# Mutating a minibinder against a Brevibacillus YueH family protein

Target, a YueH family protein from an unclassified Brevibacillus (possibly one domain of it): MSLKVKKVMLGQVAQHPYNVYIQRVNEEKADIVSIPLLEWSTIIPDDEGSGSLQEIEALHERIRISLERPLFFRDADMLTEKILRWVTHHDD

Starting minibinder, 66 residues long: MNEREMSPKGKELVAKVRKAKTVEEVMAVVKENEKAIDKIDFKSLEEYMFANKLVQEIMRELAKQQ

Predicted complex (target, then binder):
Amino acid sequence: MSLKVKKVMLGQVAQHPYNVYIQRVNEEKADIVSIPLLEWSTIIPDDEGSGSLQEIEALHERIRISLERPLFFRDADMLTEKILRWVTHHDD
Amino acid sequence: MNEREMSPKGKELVAKVRKAKTVEEVMAVVKENEKAIDKIDFKSLEEYMFANKLVQEIMRELAKQQ
Repeated sequence: MSLKVKKVMLGQVAQHPYNVYIQRVNEEKADIVSIPLLEWSTIIPDDEGSGSLQEIEALHERIRISLERPLFFRDADMLTEKILRWVTHHDD
Repeated sequence: MNEREMSPKGKELVAKVRKAKTVEEVMAVVKENEKAIDKIDFKSLEEYMFANKLVQEIMRELAKQQ
């Protein structure tokens, strides 16, 4: 089990950084993404969004919608893009 | 946090949102704020999250009236 710690800045509150935790769970072939200050988390299986543009867009939408609970629209969209970039970066 | 504890800029956003009569008008106010050069700058993440919660409650109440 490994944990990667990344800092993310939000749009209008971009100067107020908070930790985004990405934990790899190899036995489940998934990543757990959590943001304690936002009381938010999700699990992203390796095969979710793995093949088609439609699957990638569906994953993006799922994450963005869940992030709209604590965040305004643009901030949720921007954070979703950052999370998915970090999760898919294999060299980390 | 409560509305009285918000920064003057945060209170300004909420006041604009409270003038809206429809969910669509609320969304327009929020989106305009996100684009403004002198956008409303919240004093903390706590205030940001409180403002977002309040806006969502207002939208939910407006949706019930429609």

The site centered on target F72, a loop residue, and the helical residues F73, R74 and D75 that follow it. Binder V30, F42, Y48, A51, N52 and V55, from helices 2 and 3, gathered around target F72. The binder also reached the target loop bearing Q12 and V13, a nonpolar patch at target L37 and L38, and the target backbone from E68 to P70.

Every structure and outcome described here was computed rather than measured. Each mutant was made from the running best, and residues belong to the binder unless labelled as the target's.

## A51L

Here A51L sharply lowered predicted binding. A51, in helix 3, had rested against target F72, and with leucine the binder could not be placed reliably. Alanine's methyl group probably left room for the aromatic ring that a larger side chain would take away. The starting design remained the running best.

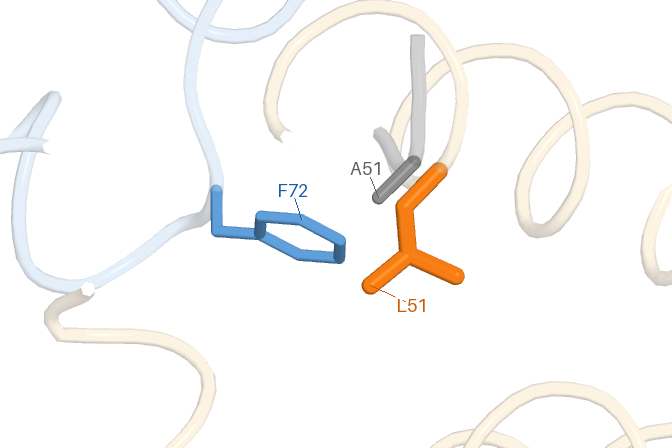
A51L beside target F72, with the old side chain in gray, the new one in orange and the target in blue. Dashes in these pictures mark polar contacts in a single prediction; some don't hold up in repeat predictions, and the text doesn't count them.

## D41V and Q56R

The mutant with D41V and Q56R was predicted to bind more tightly than the running best. In helix 2, D41 had only grazed target Q12, whereas V41 lay against it and formed a backbone-to-backbone hydrogen bond. In helix 3, Q56 had hydrogen bonded to the backbone of target E68 and R69; R56 bonded to that of target E68 and L71 and leaned on target E68 and R69. Closer packing at either position could explain the gain, and both mutations were kept.

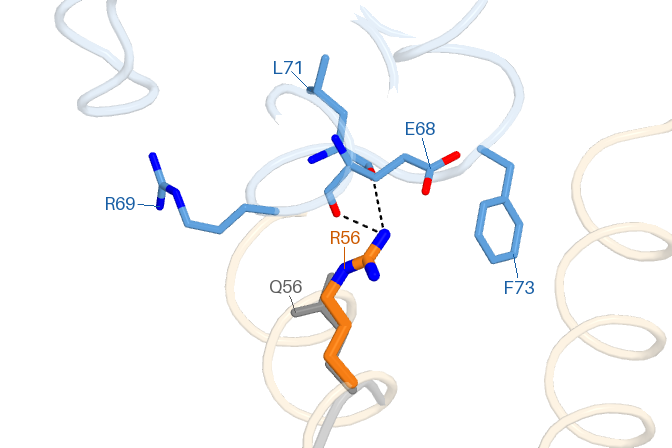
Q56R with target E68, R69, L71 and F73.

## F42W and R56E

When F42W and R56E were introduced, binding was predicted to weaken greatly. F42, in helix 2, had touched target Q12, V13 and F72, and the mutant gave no dependable complex. Tryptophan may have been too bulky, while glutamate cannot replace arginine as a donor to backbone carbonyls and may have been repelled by target E68. Neither mutation was kept.

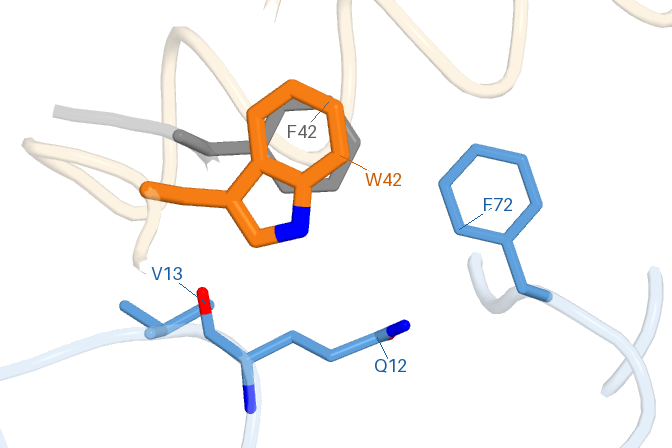
F42W with target Q12, V13 and F72.

## M6L and V41K

In silico, the affinity of the M6L and V41K mutant declined relative to the running best. Loop position 6 made no lasting target contact with either side chain. K41 still met target Q12 but lacked valine's backbone hydrogen bond, and the backbones of N33 and A36 also lost their bonds to that glutamine. A looser hold on this target loop was a plausible cause, and the pair was dropped.

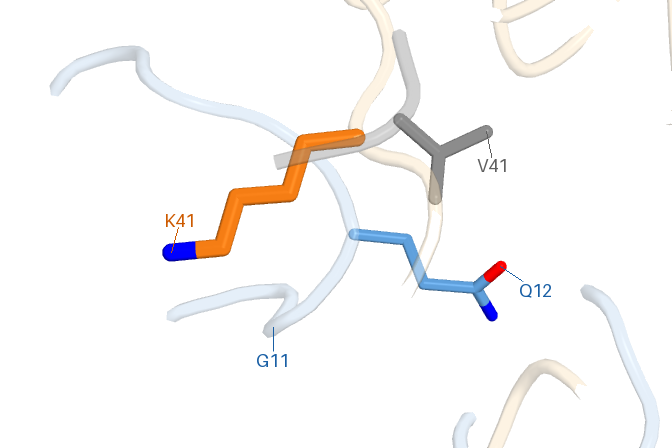
V41K with target G11 and Q12.

## E34I and V55Q

Here E34I and V55Q lowered predicted binding by a wide margin. E34, in helix 2, had hydrogen bonded to the backbone of target F73 and R74, while V55, in helix 3, touched target F72. The mutant's placement was uncertain. Isoleucine's side chain cannot hydrogen bond, and glutamine brings a polar amide to a nonpolar contact, so either could have done harm. Both were discarded.

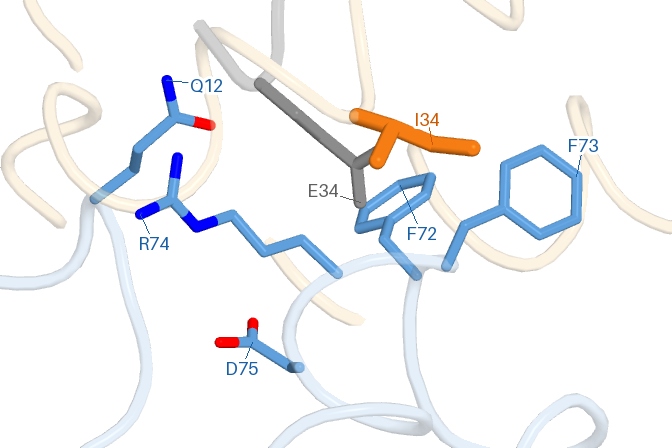
E34I laid onto the earlier pose, near target F73, R74 and D75.

## V30F and N33H

The model rated the V30F and N33H mutant as likely looser than the running best. In helix 2, F30 touched target F72 and F73 just as valine had. H33 merely brushed target Q12, to which asparagine had hydrogen bonded, and E34 lost its bonds to the target backbone. The larger side chains apparently did not make up for those polar contacts, and neither was retained.

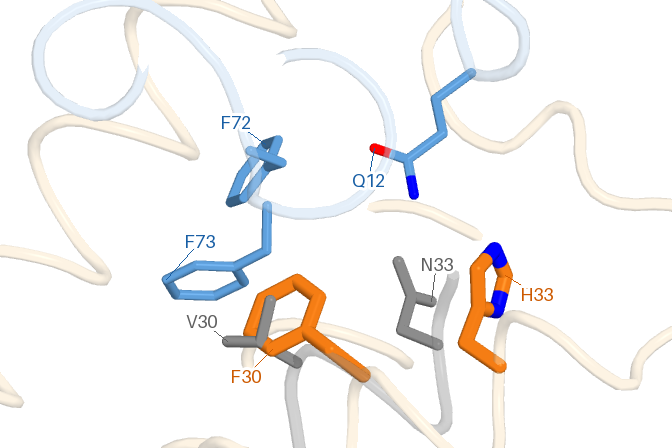
V30F and N33H with target Q12, F72 and F73.

## A51E

With A51E introduced, binding was expected to become far weaker. No trustworthy complex emerged. Glutamate would put both bulk and a charge where alanine had met target F72, and burying a carboxylate against a nonpolar ring is costly. Alanine stayed.

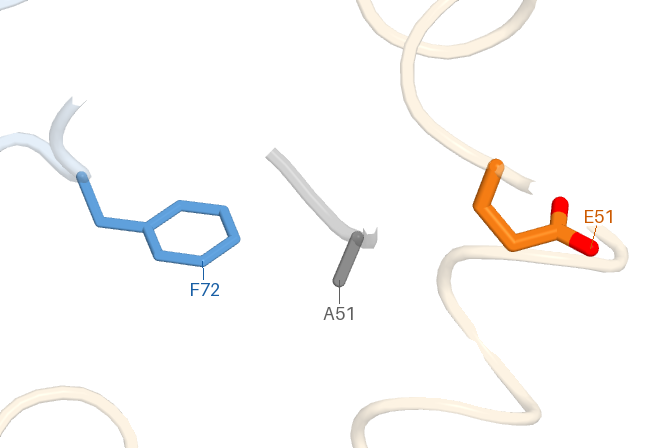
A51E laid onto the earlier pose, beside target F72.

## F42A

In silico, the F42A mutant's affinity improved over the running best. Phenylalanine had contacted target Q12, V13 and F72, whereas alanine only skimmed target V13, and the binder shifted. E34 gained a salt bridge with target R74, I37 reached target F72, and D38 met target G11, although N33 lost its hydrogen bonds to target Q12.

Removing the ring seemingly let helix 2 settle into a better position, so a residue with many contacts can still be worth shrinking. F42A was carried forward.

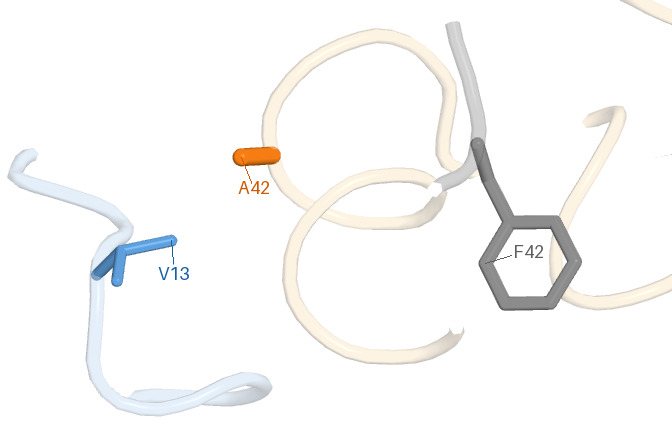
F42A beside target V13, with the old binder laid onto the new pose.

## N52L and R56M

Here N52L and R56M cut predicted binding steeply. N52, in helix 3, had hydrogen bonded to the backbone of target E68 and R69 while touching target L71 and F72, and R56 also bonded to the backbone of target E68. The mutant could not be positioned with confidence. Its nonpolar side chains would probably cover these backbone groups without offering them a partner. The pair was rejected.

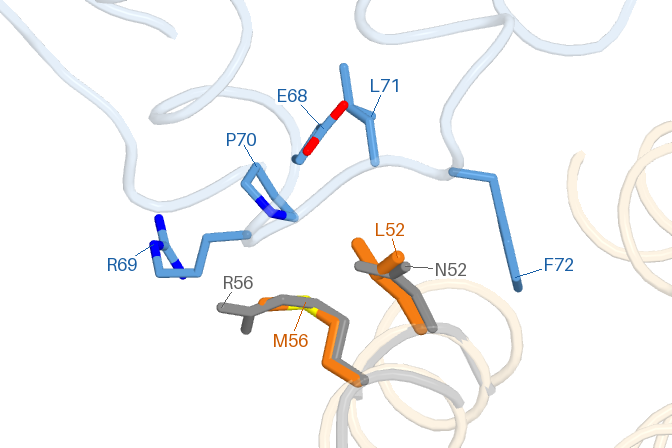
N52L and R56M laid onto the earlier pose, with target E68 through F72.

## V17A

The V17A mutant was predicted to be on par with the running best. Position 17, in helix 1, had no persistent target contact before or after. L13 came into contact with target F72, but this brought no clear benefit, and the running best was unchanged.

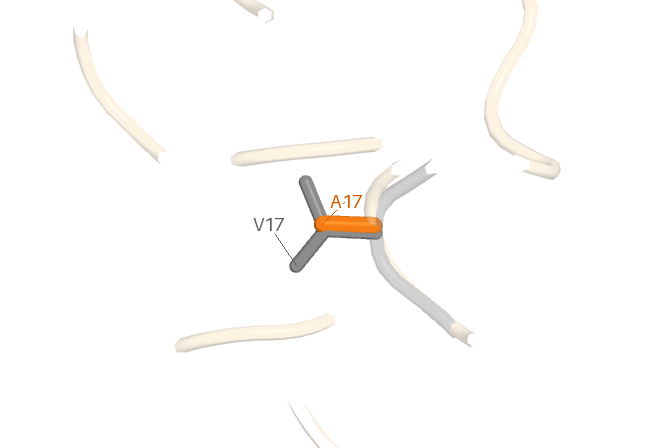
V17A, with no target residue near enough to be drawn.

## Y48H and V55M

When Y48H and V55M were introduced, modelled binding weakened drastically. Y48, in helix 3, had lain against target L71 and F72 and hydrogen bonded to target D75 and the backbone of target F72. No reliable arrangement was found for the mutant. Histidine may have been too short to make those bonds, or methionine too long for valine's place beside target F72. Neither was adopted.

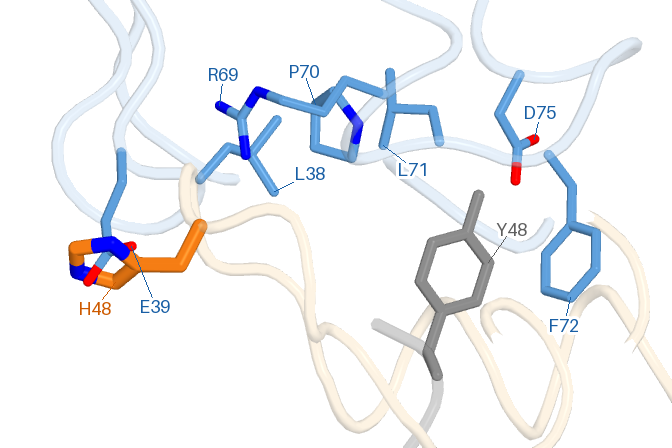
Y48H laid onto the earlier pose, near target L71, F72 and D75.

## V30Q and V55Y

In silico, affinity with V30Q and V55Y fell far below that of the running best. Both valines had touched target F72, and V30 also met target F73. The model found no convincing way to seat the mutant. Added polarity at 30 or added bulk at 55 could have spoiled the nonpolar fit, and both valines stayed.

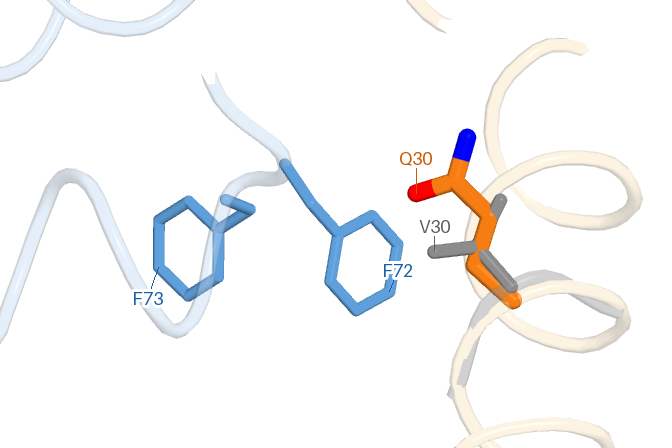
V30Q with target F72 and F73.

## I37S and V55I

Here I37S and V55I greatly reduced predicted binding. I37, in helix 2, and V55 had both contacted target F72, and the mutant had no well-defined binding position. Serine gives up most of isoleucine's nonpolar surface, while even one extra carbon at 55 might crowd the ring. The two effects could not be separated, and the pair was dropped.

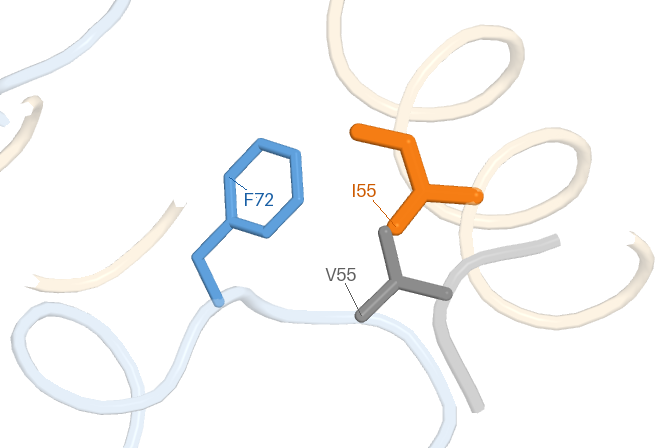
V55I beside target F72.

## L45F and R56H

The L45F and R56H mutant was predicted to bind more loosely than the running best. In helix 3, F45 pressed against target L10, L37 and L38, which leucine had only grazed, but M49 lost contact with target L38. H56 kept the hydrogen bond to the backbone of target E68 and exchanged contact with target R69 for target F73. These trades did not clearly explain the decline, and neither mutation was kept.

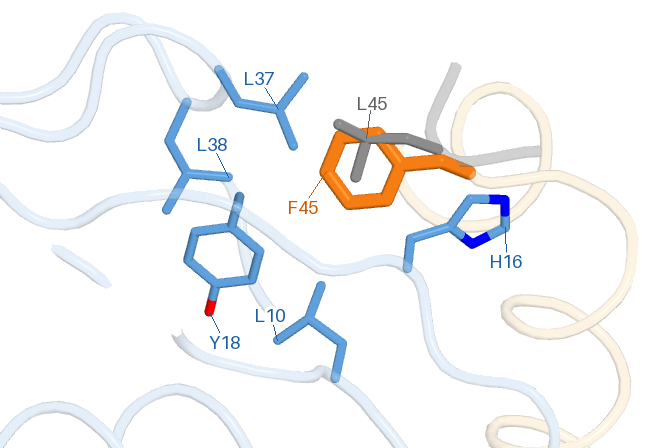
L45F with target L10, H16, Y18, L37 and L38.

## V41D and R56Q

When V41D and R56Q restored the starting residues, binding was predicted to weaken. V41 by now rested on target L10, whereas aspartate made only glancing contact with target A14 and Y18. Q56 still bonded to the backbone of target E68 but lacked arginine's packing against target E68 and R69. This again suggested that valine and arginine, taken as a pair, offered better packing, and they remained.

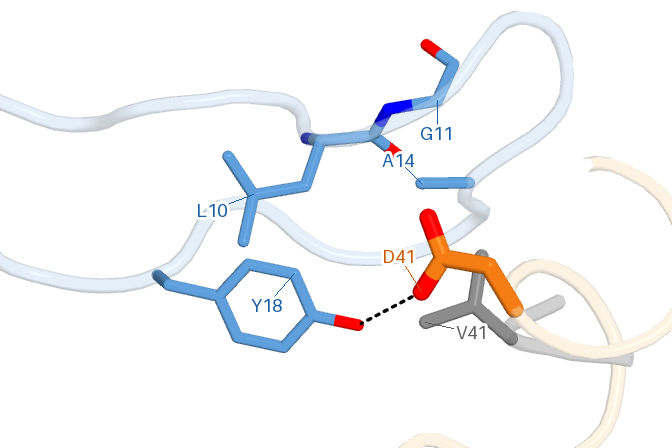
V41D with target L10, G11, A14 and Y18.

## D38Y

In silico, the D38Y mutant's affinity declined relative to the running best. D38, in helix 2, had formed a salt bridge with target R74, despite lying near the like charge of target D75. Tyrosine hydrogen bonded to target D75 but gave up the bridge, and E34 lost its packing against target R74. Pairing with the arginine appeared to be worth more than the new bond, and D38 stayed.

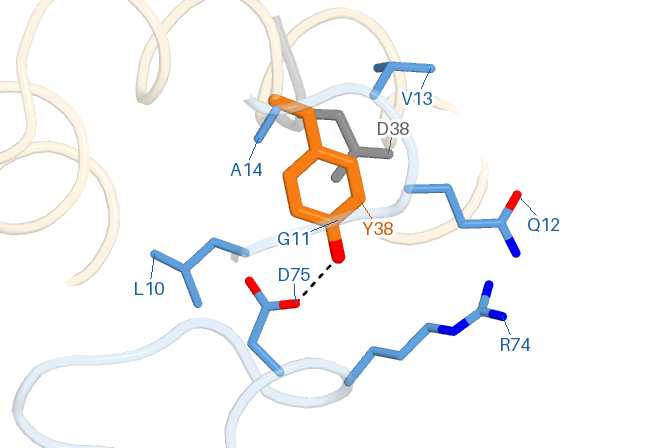
D38Y near target G11, Q12, R74 and D75.

## A51K

Here A51K severely lowered predicted binding. With lysine in place of the alanine that touched target F72, the complex could not be modelled reliably, and the mutation was discarded. Nonpolar, acidic and basic replacements had all fared alike, which pointed to size as the shared problem.

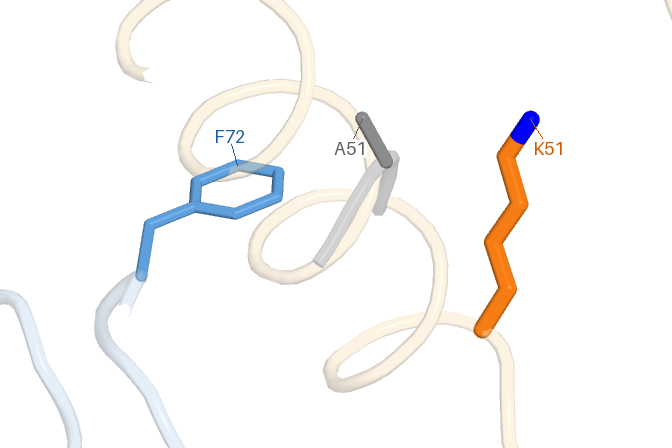
A51K laid onto the earlier pose, beside target F72.

## K9A and V17A

The model rated the K9A and V17A mutant as likely tighter than the running best. Neither helix 1 position held a stable target contact before or after. Elsewhere, L13 reached target F72, A42 settled against target V13, and D38 no longer lay close to target D75.

V17A alone had produced the L13 contact without a clear gain, so K9A seemed to matter, by itself or together with V17A, presumably through an indirect effect. Both were carried forward.

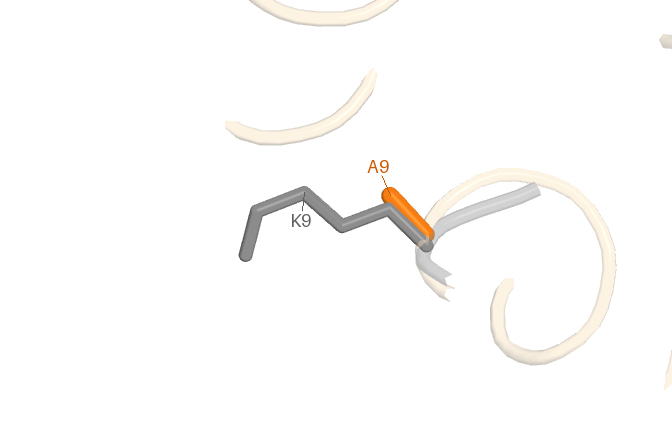
K9A, with no target residue near enough to be drawn.

## D38E and L45I

With D38E and L45I introduced, binding was expected to weaken. E38 kept the negative charge but hydrogen bonded to the backbone of target Q12 and V13 instead of pairing with target R74. L45 had touched target Y18, L37 and L38, whereas isoleucine reached only target L37. Side chain length or branching thus appeared to matter even in conservative exchanges, and neither was kept.

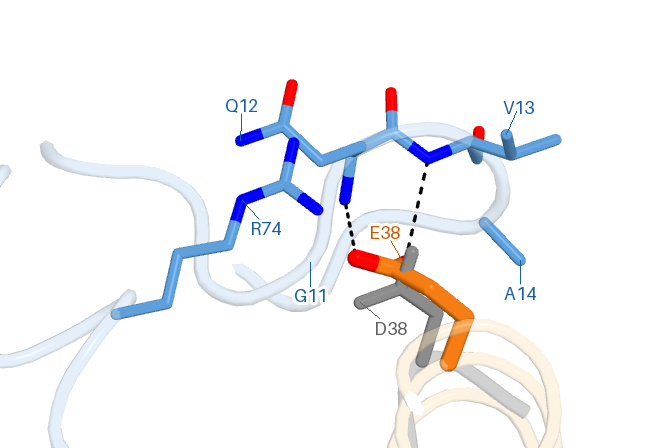
D38E near target G11, Q12, V13 and R74.

## What the target wants from a binder

The best design overall carried K9A, V17A, D41V, F42A and Q56R. It was predicted to bind far better than the starting design, with a confidently modelled interface.

Final sequence: MNEREMSPAGKELVAKARKAKTVEEVMAVVKENEKAIDKIVAKSLEEYMFANKLVREIMRELAKQQ

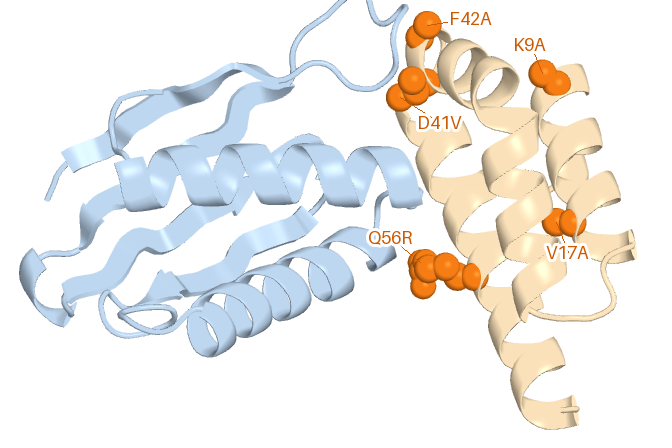
The whole final complex, with the target in pale blue, the binder in pale orange and the side chains that differ from the start as orange spheres.

Above all, the predictions favored a close, largely nonpolar pocket for target F72, lined by L13, V30, I37, Y48, A51, N52 and V55, with M27, V30 and M59 covering target F73. Position 51 called for a very small side chain. Valine was the safest choice at 55, although its replacements were always accompanied by another mutation.

Around that pocket, they favored well-placed polar groups: E34 and D38 to pair with target R74, tyrosine at 48 to reach target D75, and asparagine at 52 to bond with the target backbone. Arginine at 56 and valine at 41 were favored together, as was a small alanine at 42 on its own, while L45 and M49 covered the nonpolar patch around target L38. Of these preferences, only those at 38 and 42 were tested by single mutations.

The predictions argued against enlarging position 51, making the pocket's aliphatic lining polar, replacing the hydrogen bond donors at 52 and 56 with nonpolar side chains, and trading the salt bridge from D38 for other contacts.